The target was a helix-turn-helix protein, and the binder was a 94-residue helical minibinder. The site on the target was almost entirely helical, combining a stretch near the N-terminus with a long helix that carries aromatic and other nonpolar side chains. All structures and binding effects described here were computed rather than measured, so they may be mistaken.

Target sequence: MDTYLQAGLDALGDATRMAIFQKLANGPMAVHELAETSPVSRPAVSQHLRVLKDAGLVTDRKTGTRRLYQLDPEGVARLRAHFDQVWDKAMSAFQAAASQKISPQKGKEKHGKHRRTSRRQ

Starting binder: MSKEETLFALAVFTYKGPDDVGPASIMPPKDRERLERAFAKLGLTIETAPDYLERAANDPDFGGLSEDQREALRFLAYLLKMANDPKVFKILKQ

Predicted complex (target, then binder):
């Protein structure tokens, strides 16, 4: 995992920053709009946005007299690509476990007495 | 929040469009259907499978799974718990 990806994951490890990220997923917003629905102050929202921007997850631009923040598509795409890799590994592990019909440690109520060796899966 | 928790939340928010609701939308529809069928053969549902997956991952007598496979099972159990948790779902919808 490269340093840039790690910074993005660390930036989203804060509940307030995750909430801001979620709001921006619905479209660009100004700082005051984010602050209106946030339990933290407007300066705190600005500080969280700086952290997200430095992590490559958010970008901003001036539109007329307003500064609008939005998700950075490249930063989001990098996080999504990593999730897809982790998801593929998890799916493969489940298929392996299910094919073995492994009995649970406790509660022997269904030893998974399915047909053995369903060939090649 | 762990890396896996963060990636899960991001997948829910970056993958969802207006027509995709809830954490279940993080699974491609074909994979969701395959999981539901596989779970049903074991007497499990999306709601009950996480406990089974955690037992499989953590029980040393549970099949010849590698540690990488066990970690992946724990991650799958976590994803399903997040997908089933109404508190997480409501937070992500705000």
């Amino acid at each position: 995992m490269d340093t840039y990806l790690q910074a993005g994951l660390d930036a989203l490890g804060d509940a307030t920053r995750m909430a801001i990220f979620q709001k921006l997923a619905n479209g660009p917003m100004a700082v005051h709009e984010l602050a209106e629905t946030s339990p933290v102050s407007r300066p705190a929202v600005s500080q969280h946005l700086r952290v997200l921007k430095d992590a490559g997850l958010v970008t901003d631009r001036k539109t007329g007299t307003r500064r609008l923040y939005q998700l950075d598509p490249e930063g989001v795409a990098r996080l999504r690509a990593h999730f897809d890799q982790v998801w593929d590994k998890a799916m493969s592990a489940f298929q392996a476990a299910a094919s073995q019909k492994i009995s649970p440690q406790k509660g022997k109520e269904k030893h998974g007495k399915h047909r053995r060796t369903s060939r090649r899966q | 929040m762990s890396k896996e928790e963060t990636l899960f939340a991001l997948a829910v928010f970056t993958y969802k469009g207006p027509d995709d609701v809830g954490p279940a939308s993080i699974m491609p529809p074909k994979d969701r259907e395959r999981l539901e069928r596989a779970f049903a053969k074991l007497g499990l549902t999306i709601e009950t499978a996480p406990d089974y997956l955690e037992r499989a991952a953590n029980d040393p007598d549970f099949g010849g799974l590698s540690e990488d496979q066990r970690e992946a099972l724990r991650f799958l159990a976590y994803l399903l718990k997040m997908a089933n948790d109404p508190k997480v779902f409501k937070i992500l919808k705000q």

At the outset, binder helix 1 lay against target residues including Leu9, Met18, Leu79 and Phe83, while helices 2 to 4 gathered along the long helix around target Trp87 and Phe94. Each variant was made from the best design so far and compared with it. That design is called the template below.

Variant 1 changed binder aspartate 31 to isoleucine and alanine 38 to isoleucine, and it underperformed the starting template in silico. Asp31 had only grazed target Trp87 and Met91, while Ala38 had rested on target Phe94. Both replacements offered more nonpolar surface to nonpolar neighbours, but the variant could not be placed reliably on the target, so its contacts gave no explanation.

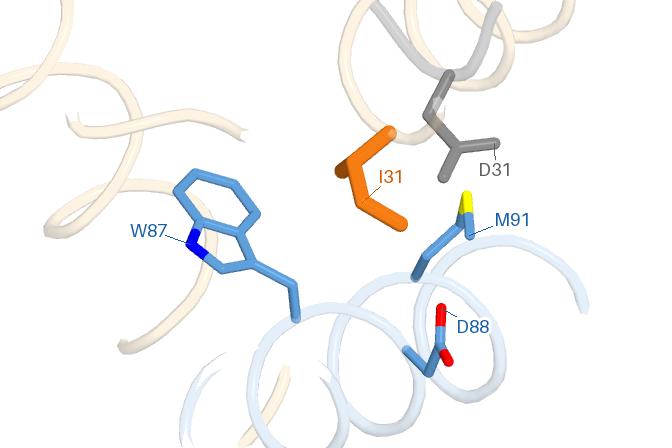
Aspartate 31 to isoleucine, with the old side chain in gray, the new one in orange, and target Trp87, Asp88 and Met91 in blue. Dashes in these pictures mark polar contacts in a single prediction; the description keeps to bonds found in a majority of the models.

Variant 2, phenylalanine 75 to isoleucine, was predicted to weaken binding. In the template, this helix 4 ring lay against target Val86, and the variant gave no dependable complex. Isoleucine is also hydrophobic, but it is shorter and branches close to the backbone, so it may have filled the space less well.

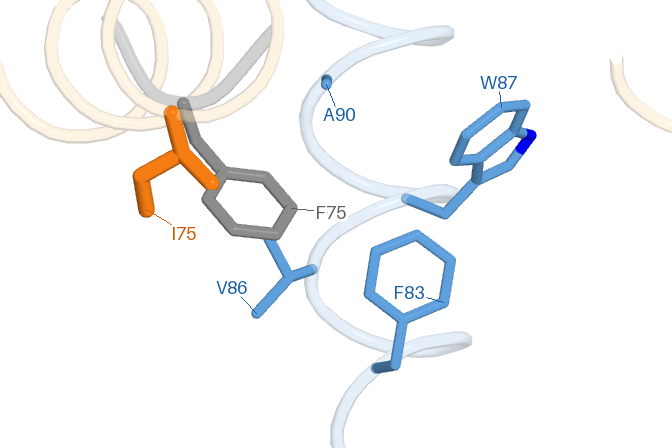
Phenylalanine 75 to isoleucine, shown with target Phe83, Val86, Trp87 and Ala90.

Variant 3 combined leucine 7 to alanine, alanine 9 to methionine and arginine 34 to glutamine, and predicted affinity decreased. Binder Leu7 had nestled among target Leu9, His82 and Phe83, binder Ala9 had touched target Met18, and Arg34 had no consistent partner. The new binding mode was uncertain. Trimming Leu7 was a plausible cause, although the three effects could not be separated.

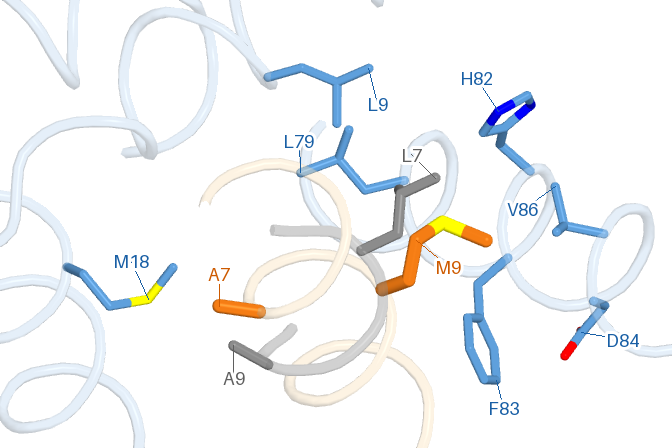
Leucine 7 to alanine and alanine 9 to methionine, overlaid on the template's pose near target Leu9, Met18, His82 and Phe83.

Variant 4, with tyrosine 52 to glycine and aspartate 59 to valine, was a poorer predicted binder. Tyr52 in helix 3 had leaned on target Pro104, whereas the loop residue Asp59 made no lasting contact. No convincing complex emerged. Glycine removes the ring and tends to destabilize helices, either of which could have mattered, as could the altered loop.

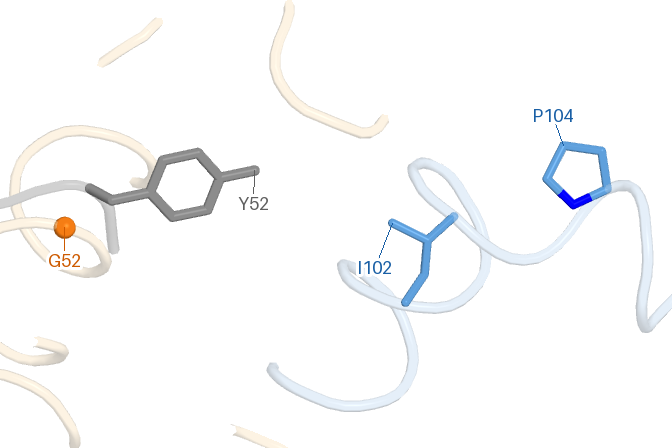
Tyrosine 52 to glycine, beside target Ile102 and Pro104.

In variant 5, leucine 7 to aspartate, aspartate 31 to lysine and arginine 34 to isoleucine were together predicted to be harmful. The variant had no well-defined position on the target. Judging from the template, it would have put a carboxylate between target Leu9 and Phe83, where shedding water would be costly. Binder positions 31 and 34 had little contact to lose.

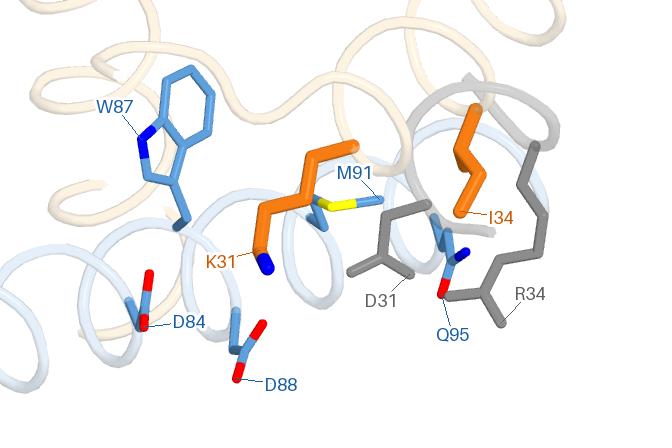
Aspartate 31 to lysine and arginine 34 to isoleucine, with target Asp84, Trp87, Asp88, Met91 and Gln95.

Variant 6 carried only leucine 7 to serine, and it underperformed in silico. Its placement was again unreliable, but a small hydroxyl side chain seemed unlikely to replace leucine's packing against target Leu9, His82 and Phe83. This isolated result supported the idea that losing Leu7 had also hurt the alanine and aspartate variants.

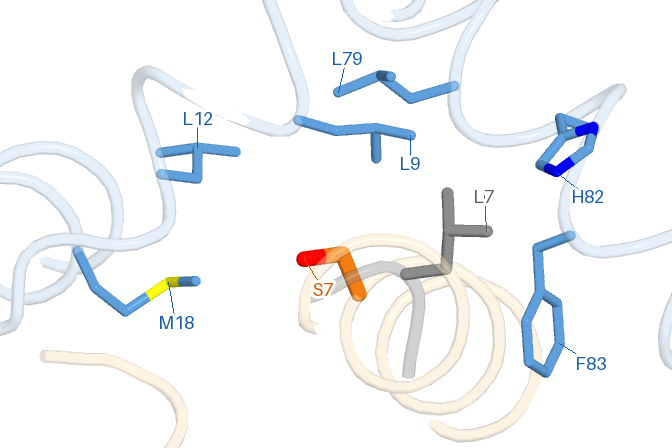
Leucine 7 to serine, superimposed on the template's pose among target Leu9, Leu12, Met18, Leu79, His82 and Phe83.

With alanine 38 to isoleucine alone, in variant 7, predicted affinity fell. The helix 2 alanine had met target Phe94, and there was no trustworthy structure to show what isoleucine did instead. Perhaps the larger side chain lacked room in this template. This replacement could therefore have been enough to account for variant 1.

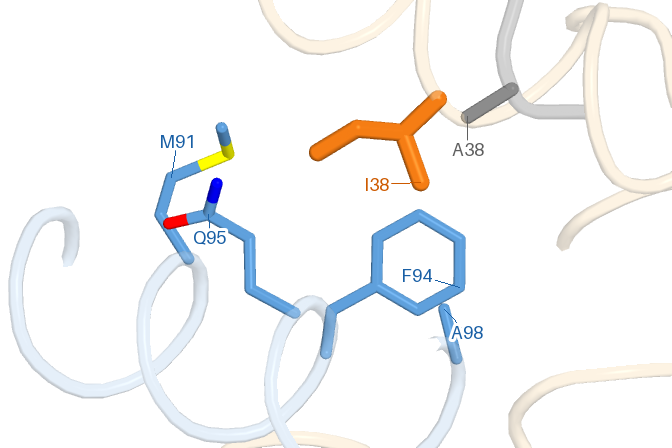
Alanine 38 to isoleucine, next to target Met91, Phe94, Gln95 and Ala98.

Variant 8 changed leucine 53 to aspartate and was predicted to bind more weakly. Leu53 in helix 3 had formed part of the nonpolar cluster around target Phe94. The variant's complex was too uncertain to interpret, but a short, charged side chain was probably a poor partner for that ring.

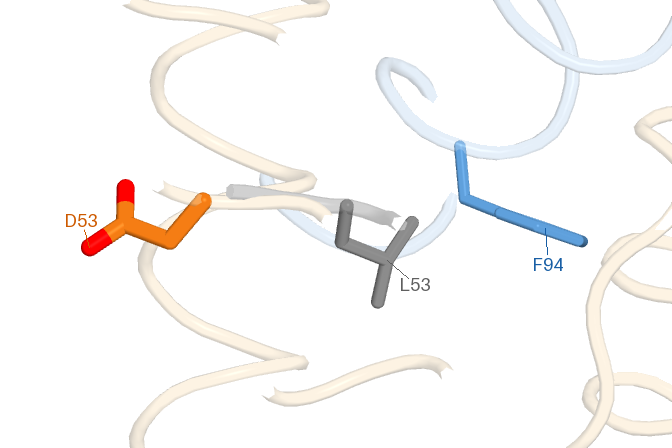
Leucine 53 to aspartate, laid onto the template's pose beside target Phe94.

Variant 9 paired phenylalanine 62 to glutamine with leucine 76 to arginine, a combination predicted to be harmful. Phe62 had reached from a loop to target Ile102, and Leu76 in helix 4 had touched both target Trp87 and Phe94. No clear binding mode remained. Each replacement made a hydrophobic contact residue polar, so either could have been responsible.

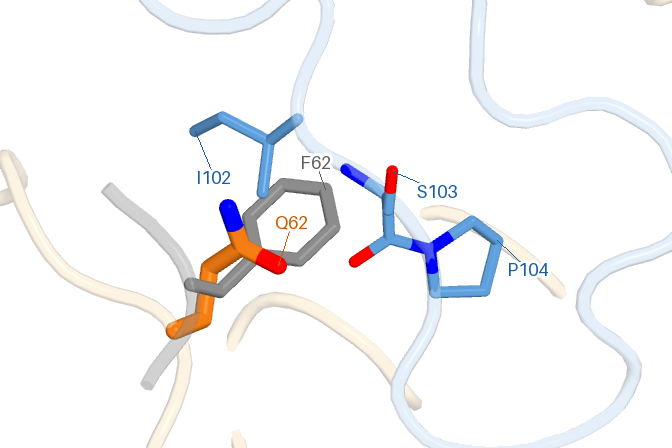
Phenylalanine 62 to glutamine, overlaid on the template's pose with target Ile102, Ser103 and Pro104.

Variant 10, leucine 42 to threonine plus tyrosine 52 to histidine, was a poorer predicted binder, leaving the starting design as the template. Leu42 in helix 2 had just brushed target Ala98, and Tyr52 had contacted target Pro104. Both new side chains were smaller and may have offered less nonpolar packing, but no reliable complex was available to check this.

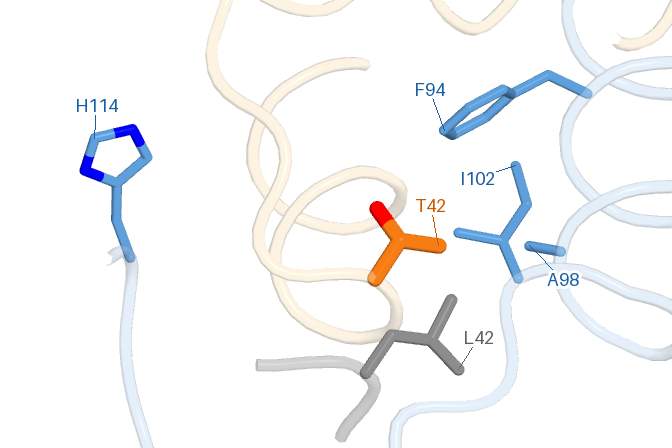
Leucine 42 to threonine, shown with target Phe94, Ala98, Ile102 and His114.

Variant 11 brought together threonine 14 to leucine, aspartate 31 to isoleucine and tyrosine 52 to phenylalanine, and predicted affinity increased greatly. Thr14 in helix 1 had touched target Val76; Leu14 instead lay against target Arg80 and Phe83, with a backbone hydrogen bond to Arg80. Ile31 settled onto target Trp87 and Met91, which aspartate had hardly reached. Phe52 traded target Pro104 for Phe94, Ala97 and Lys101.

Elsewhere, binder Thr6, Leu10 and Tyr15 gained contacts with target Gly13, Phe83 and Trp87, respectively, while binder Leu79 lost target Phe83. All three replacements made the binder less polar, which probably suited the long helix's hydrophobic face, though none could be credited individually. All three were carried forward in the new template.

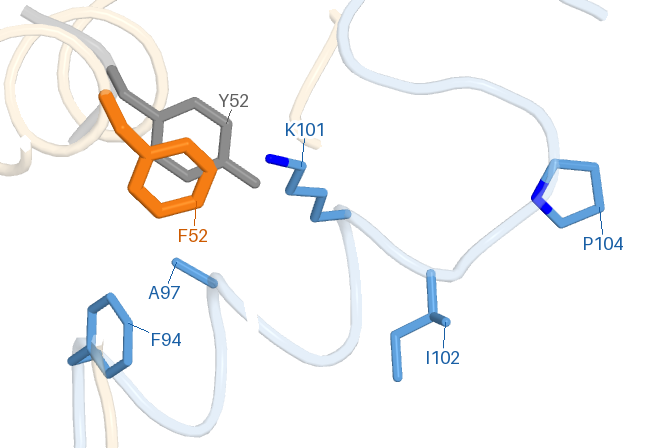
Tyrosine 52 to phenylalanine, with target Phe94, Ala97, Lys101, Ile102 and Pro104.

Variant 12 took isoleucine 31 to glutamine and underperformed that template in silico. Glutamine kept the contact with target Trp87 but lost Met91. New contacts from binder Phe62 to target Ala97 and binder Ala72 to target Ala90 apparently did not compensate. The result suggested that position 31 benefited from a nonpolar side chain spanning Trp87 and Met91, and Ile31 stayed.

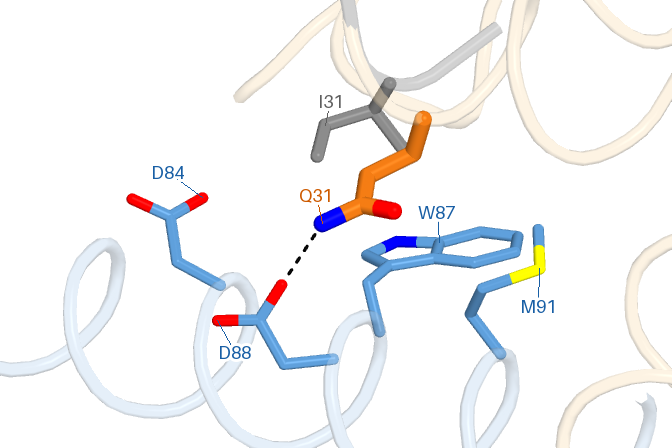
Isoleucine 31 to glutamine, near target Asp84, Trp87, Asp88 and Met91.

Variant 13, alanine 9 to methionine with phenylalanine 39 to alanine, was predicted to strengthen binding and became the template. Neither position changed partners: binder Met9 still met target Met18, and Ala39 still met target Phe94. Elsewhere, binder Ile26 gained a backbone hydrogen bond to target Trp87, Pro28 came against the same tryptophan, and Leu35 picked up Phe94, while binder Leu76 lost target Ala90.

Removing a bulky ring may have let helix 2 and the preceding loop sit more snugly, and methionine may have covered target Met18 better. Their shares remained unknown, since Met9 had otherwise appeared only in variant 3, alongside the loss of Leu7.

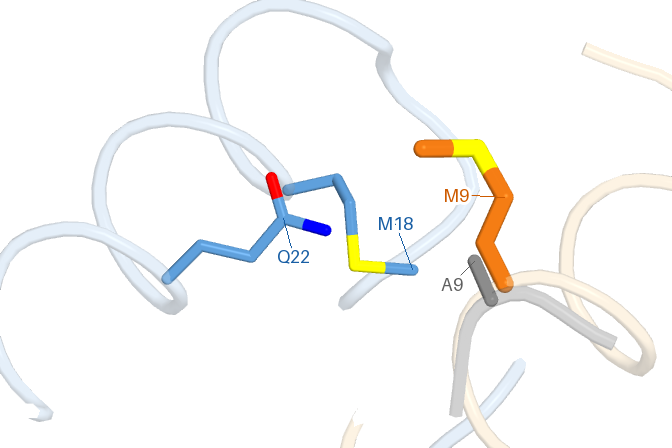
Alanine 9 to methionine, beside target Met18 and Gln22.

Variant 14 changed lysine 3 to leucine and phenylalanine 13 to tryptophan, and predicted affinity dropped sharply. Binder Lys3 had hydrogen-bonded to target Gln6, whereas leucine lay against target Leu9. Trp13 kept the phenylalanine's contacts with target Phe21, Gln22 and Ala25 and added Leu71 and Val76. Touching more of the target was thus no guarantee of improvement. The lost hydrogen bond or crowding by the larger ring could have been at fault, and neither replacement was kept.

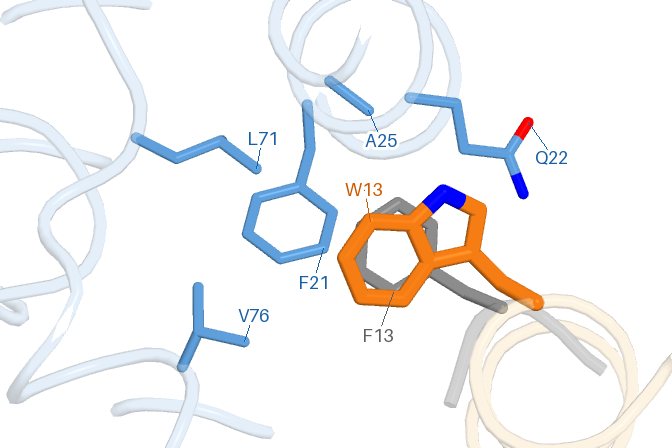
Phenylalanine 13 to tryptophan, among target Phe21, Gln22, Ala25, Leu71 and Val76.

Variant 15 made the alanine 38 to isoleucine replacement on the current template and outperformed it in silico. Ile38 retained target Phe94, extended to Gln95, and was carried forward. The identical replacement had been predicted to be harmful in variant 7, so its effect depended on the rest of the binder. One possibility was that shrinking neighbouring Phe39 to alanine had made room, although the two templates also differed at four other positions.

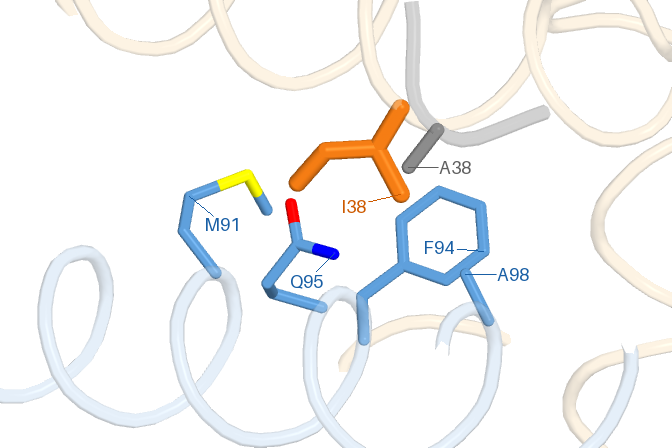
Alanine 38 to isoleucine, shown with target Met91, Phe94, Gln95 and Ala98.

Variant 16 combined tyrosine 15 to leucine, alanine 39 to phenylalanine and leucine 65 to serine, and it was a far poorer predicted binder. Tyr15 had rested against target Arg80, Phe83 and Trp87 while hydrogen-bonding to both the side chain and backbone of Asp84. Ala39 had touched target Phe94, and the loop residue Leu65 had covered target Ala96 and Ala97.

The variant could not be positioned with confidence and was set aside. Leucine lacks tyrosine's hydroxyl, serine offers little nonpolar surface, and the restored Phe39 might have crowded Ile38, so any of the three could have contributed.

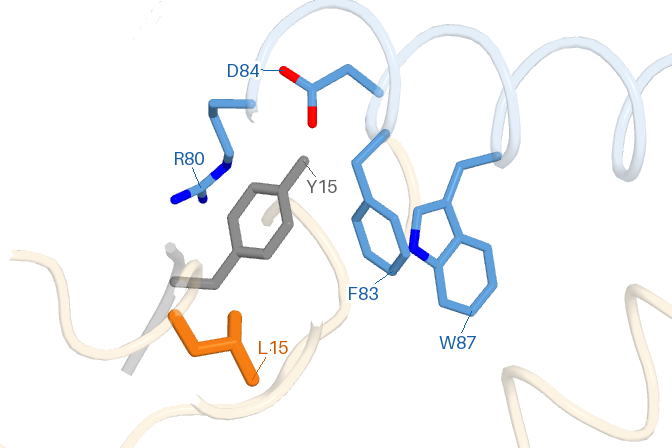
Tyrosine 15 to leucine, with target Arg80, Phe83, Asp84 and Trp87.

Variant 17, isoleucine 38 to phenylalanine with leucine 79 to arginine, was predicted to weaken binding greatly. Phe38 kept target Phe94 and Gln95 and added Ala98, while binder Arg79 in helix 4 still touched target Trp87. Binder Leu10 and Ala72 gained target Leu12 and Ala90, respectively. However, binder Ile26 lost its backbone hydrogen bond to Trp87, and Leu76 lost target Met91. A charge beside the tryptophan or excess bulk at position 38 may have disturbed the fit, and the template stayed unchanged.

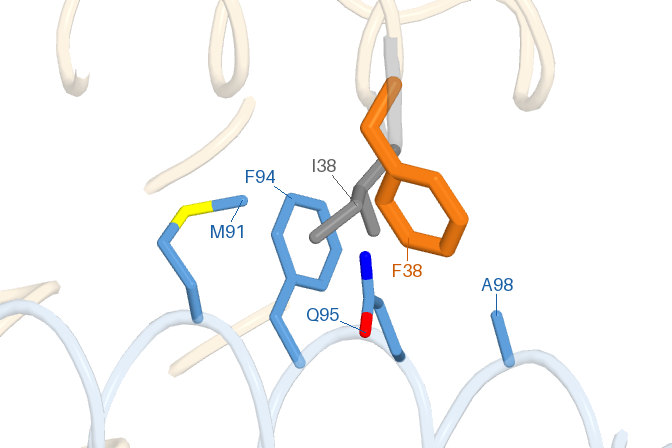
Isoleucine 38 to phenylalanine, next to target Met91, Phe94, Gln95 and Ala98.

The best design overall was variant 15, a far better predicted binder than the start, with a confidently modelled interface. It carried alanine 9 to methionine, threonine 14 to leucine, aspartate 31 to isoleucine, alanine 38 to isoleucine, phenylalanine 39 to alanine and tyrosine 52 to phenylalanine.

Final binder: MSKEETLFMLAVFLYKGPDDVGPASIMPPKIRERLERIAAKLGLTIETAPDFLERAANDPDFGGLSEDQREALRFLAYLLKMANDPKVFKILKQ

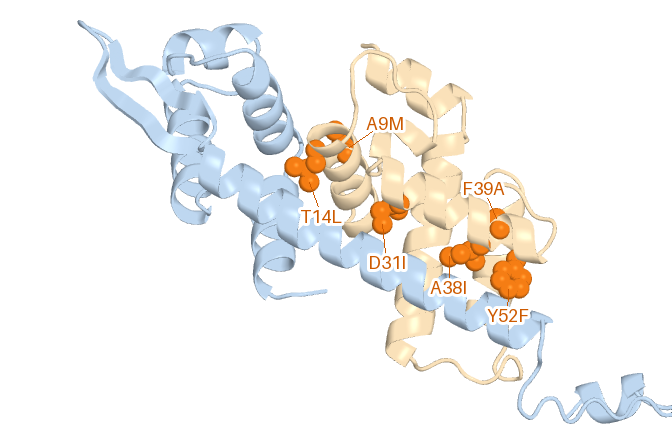
The whole final complex, with the target in pale blue, the binder in pale orange and the side chains that differ from the start as orange spheres.

Taken together, the predictions favored well-fitted nonpolar coverage of target Phe83, Trp87, Met91 and Phe94. On the binder, that meant leucines at 7, 10 and 14 against Phe83, isoleucine at 31 across Trp87 and Met91, and leucines at 76 and 79 beside Trp87. Around Phe94, they favored Phe52, Leu53 and a medium-sized Ile38 accompanied by a small Ala39. Single replacements gave the most direct support for Leu7, Ile31, Leu53, Phe75 and, in the later template, Ile38.

The favored design also placed Met9 and Phe13 against the target's N-terminal region and had hydrogen bonds from Lys3 to target Gln6, Tyr15 to target Asp84, and the Ile26 backbone to target Trp87. The predictions argued against putting charged or small polar side chains into the hydrophobic contacts, and against combinations that gave up those hydrogen bonds. Larger rings at binder positions 13 and 38 also called for caution: each reached more of the target, yet appeared only in a paired replacement that was predicted to bind far more weakly.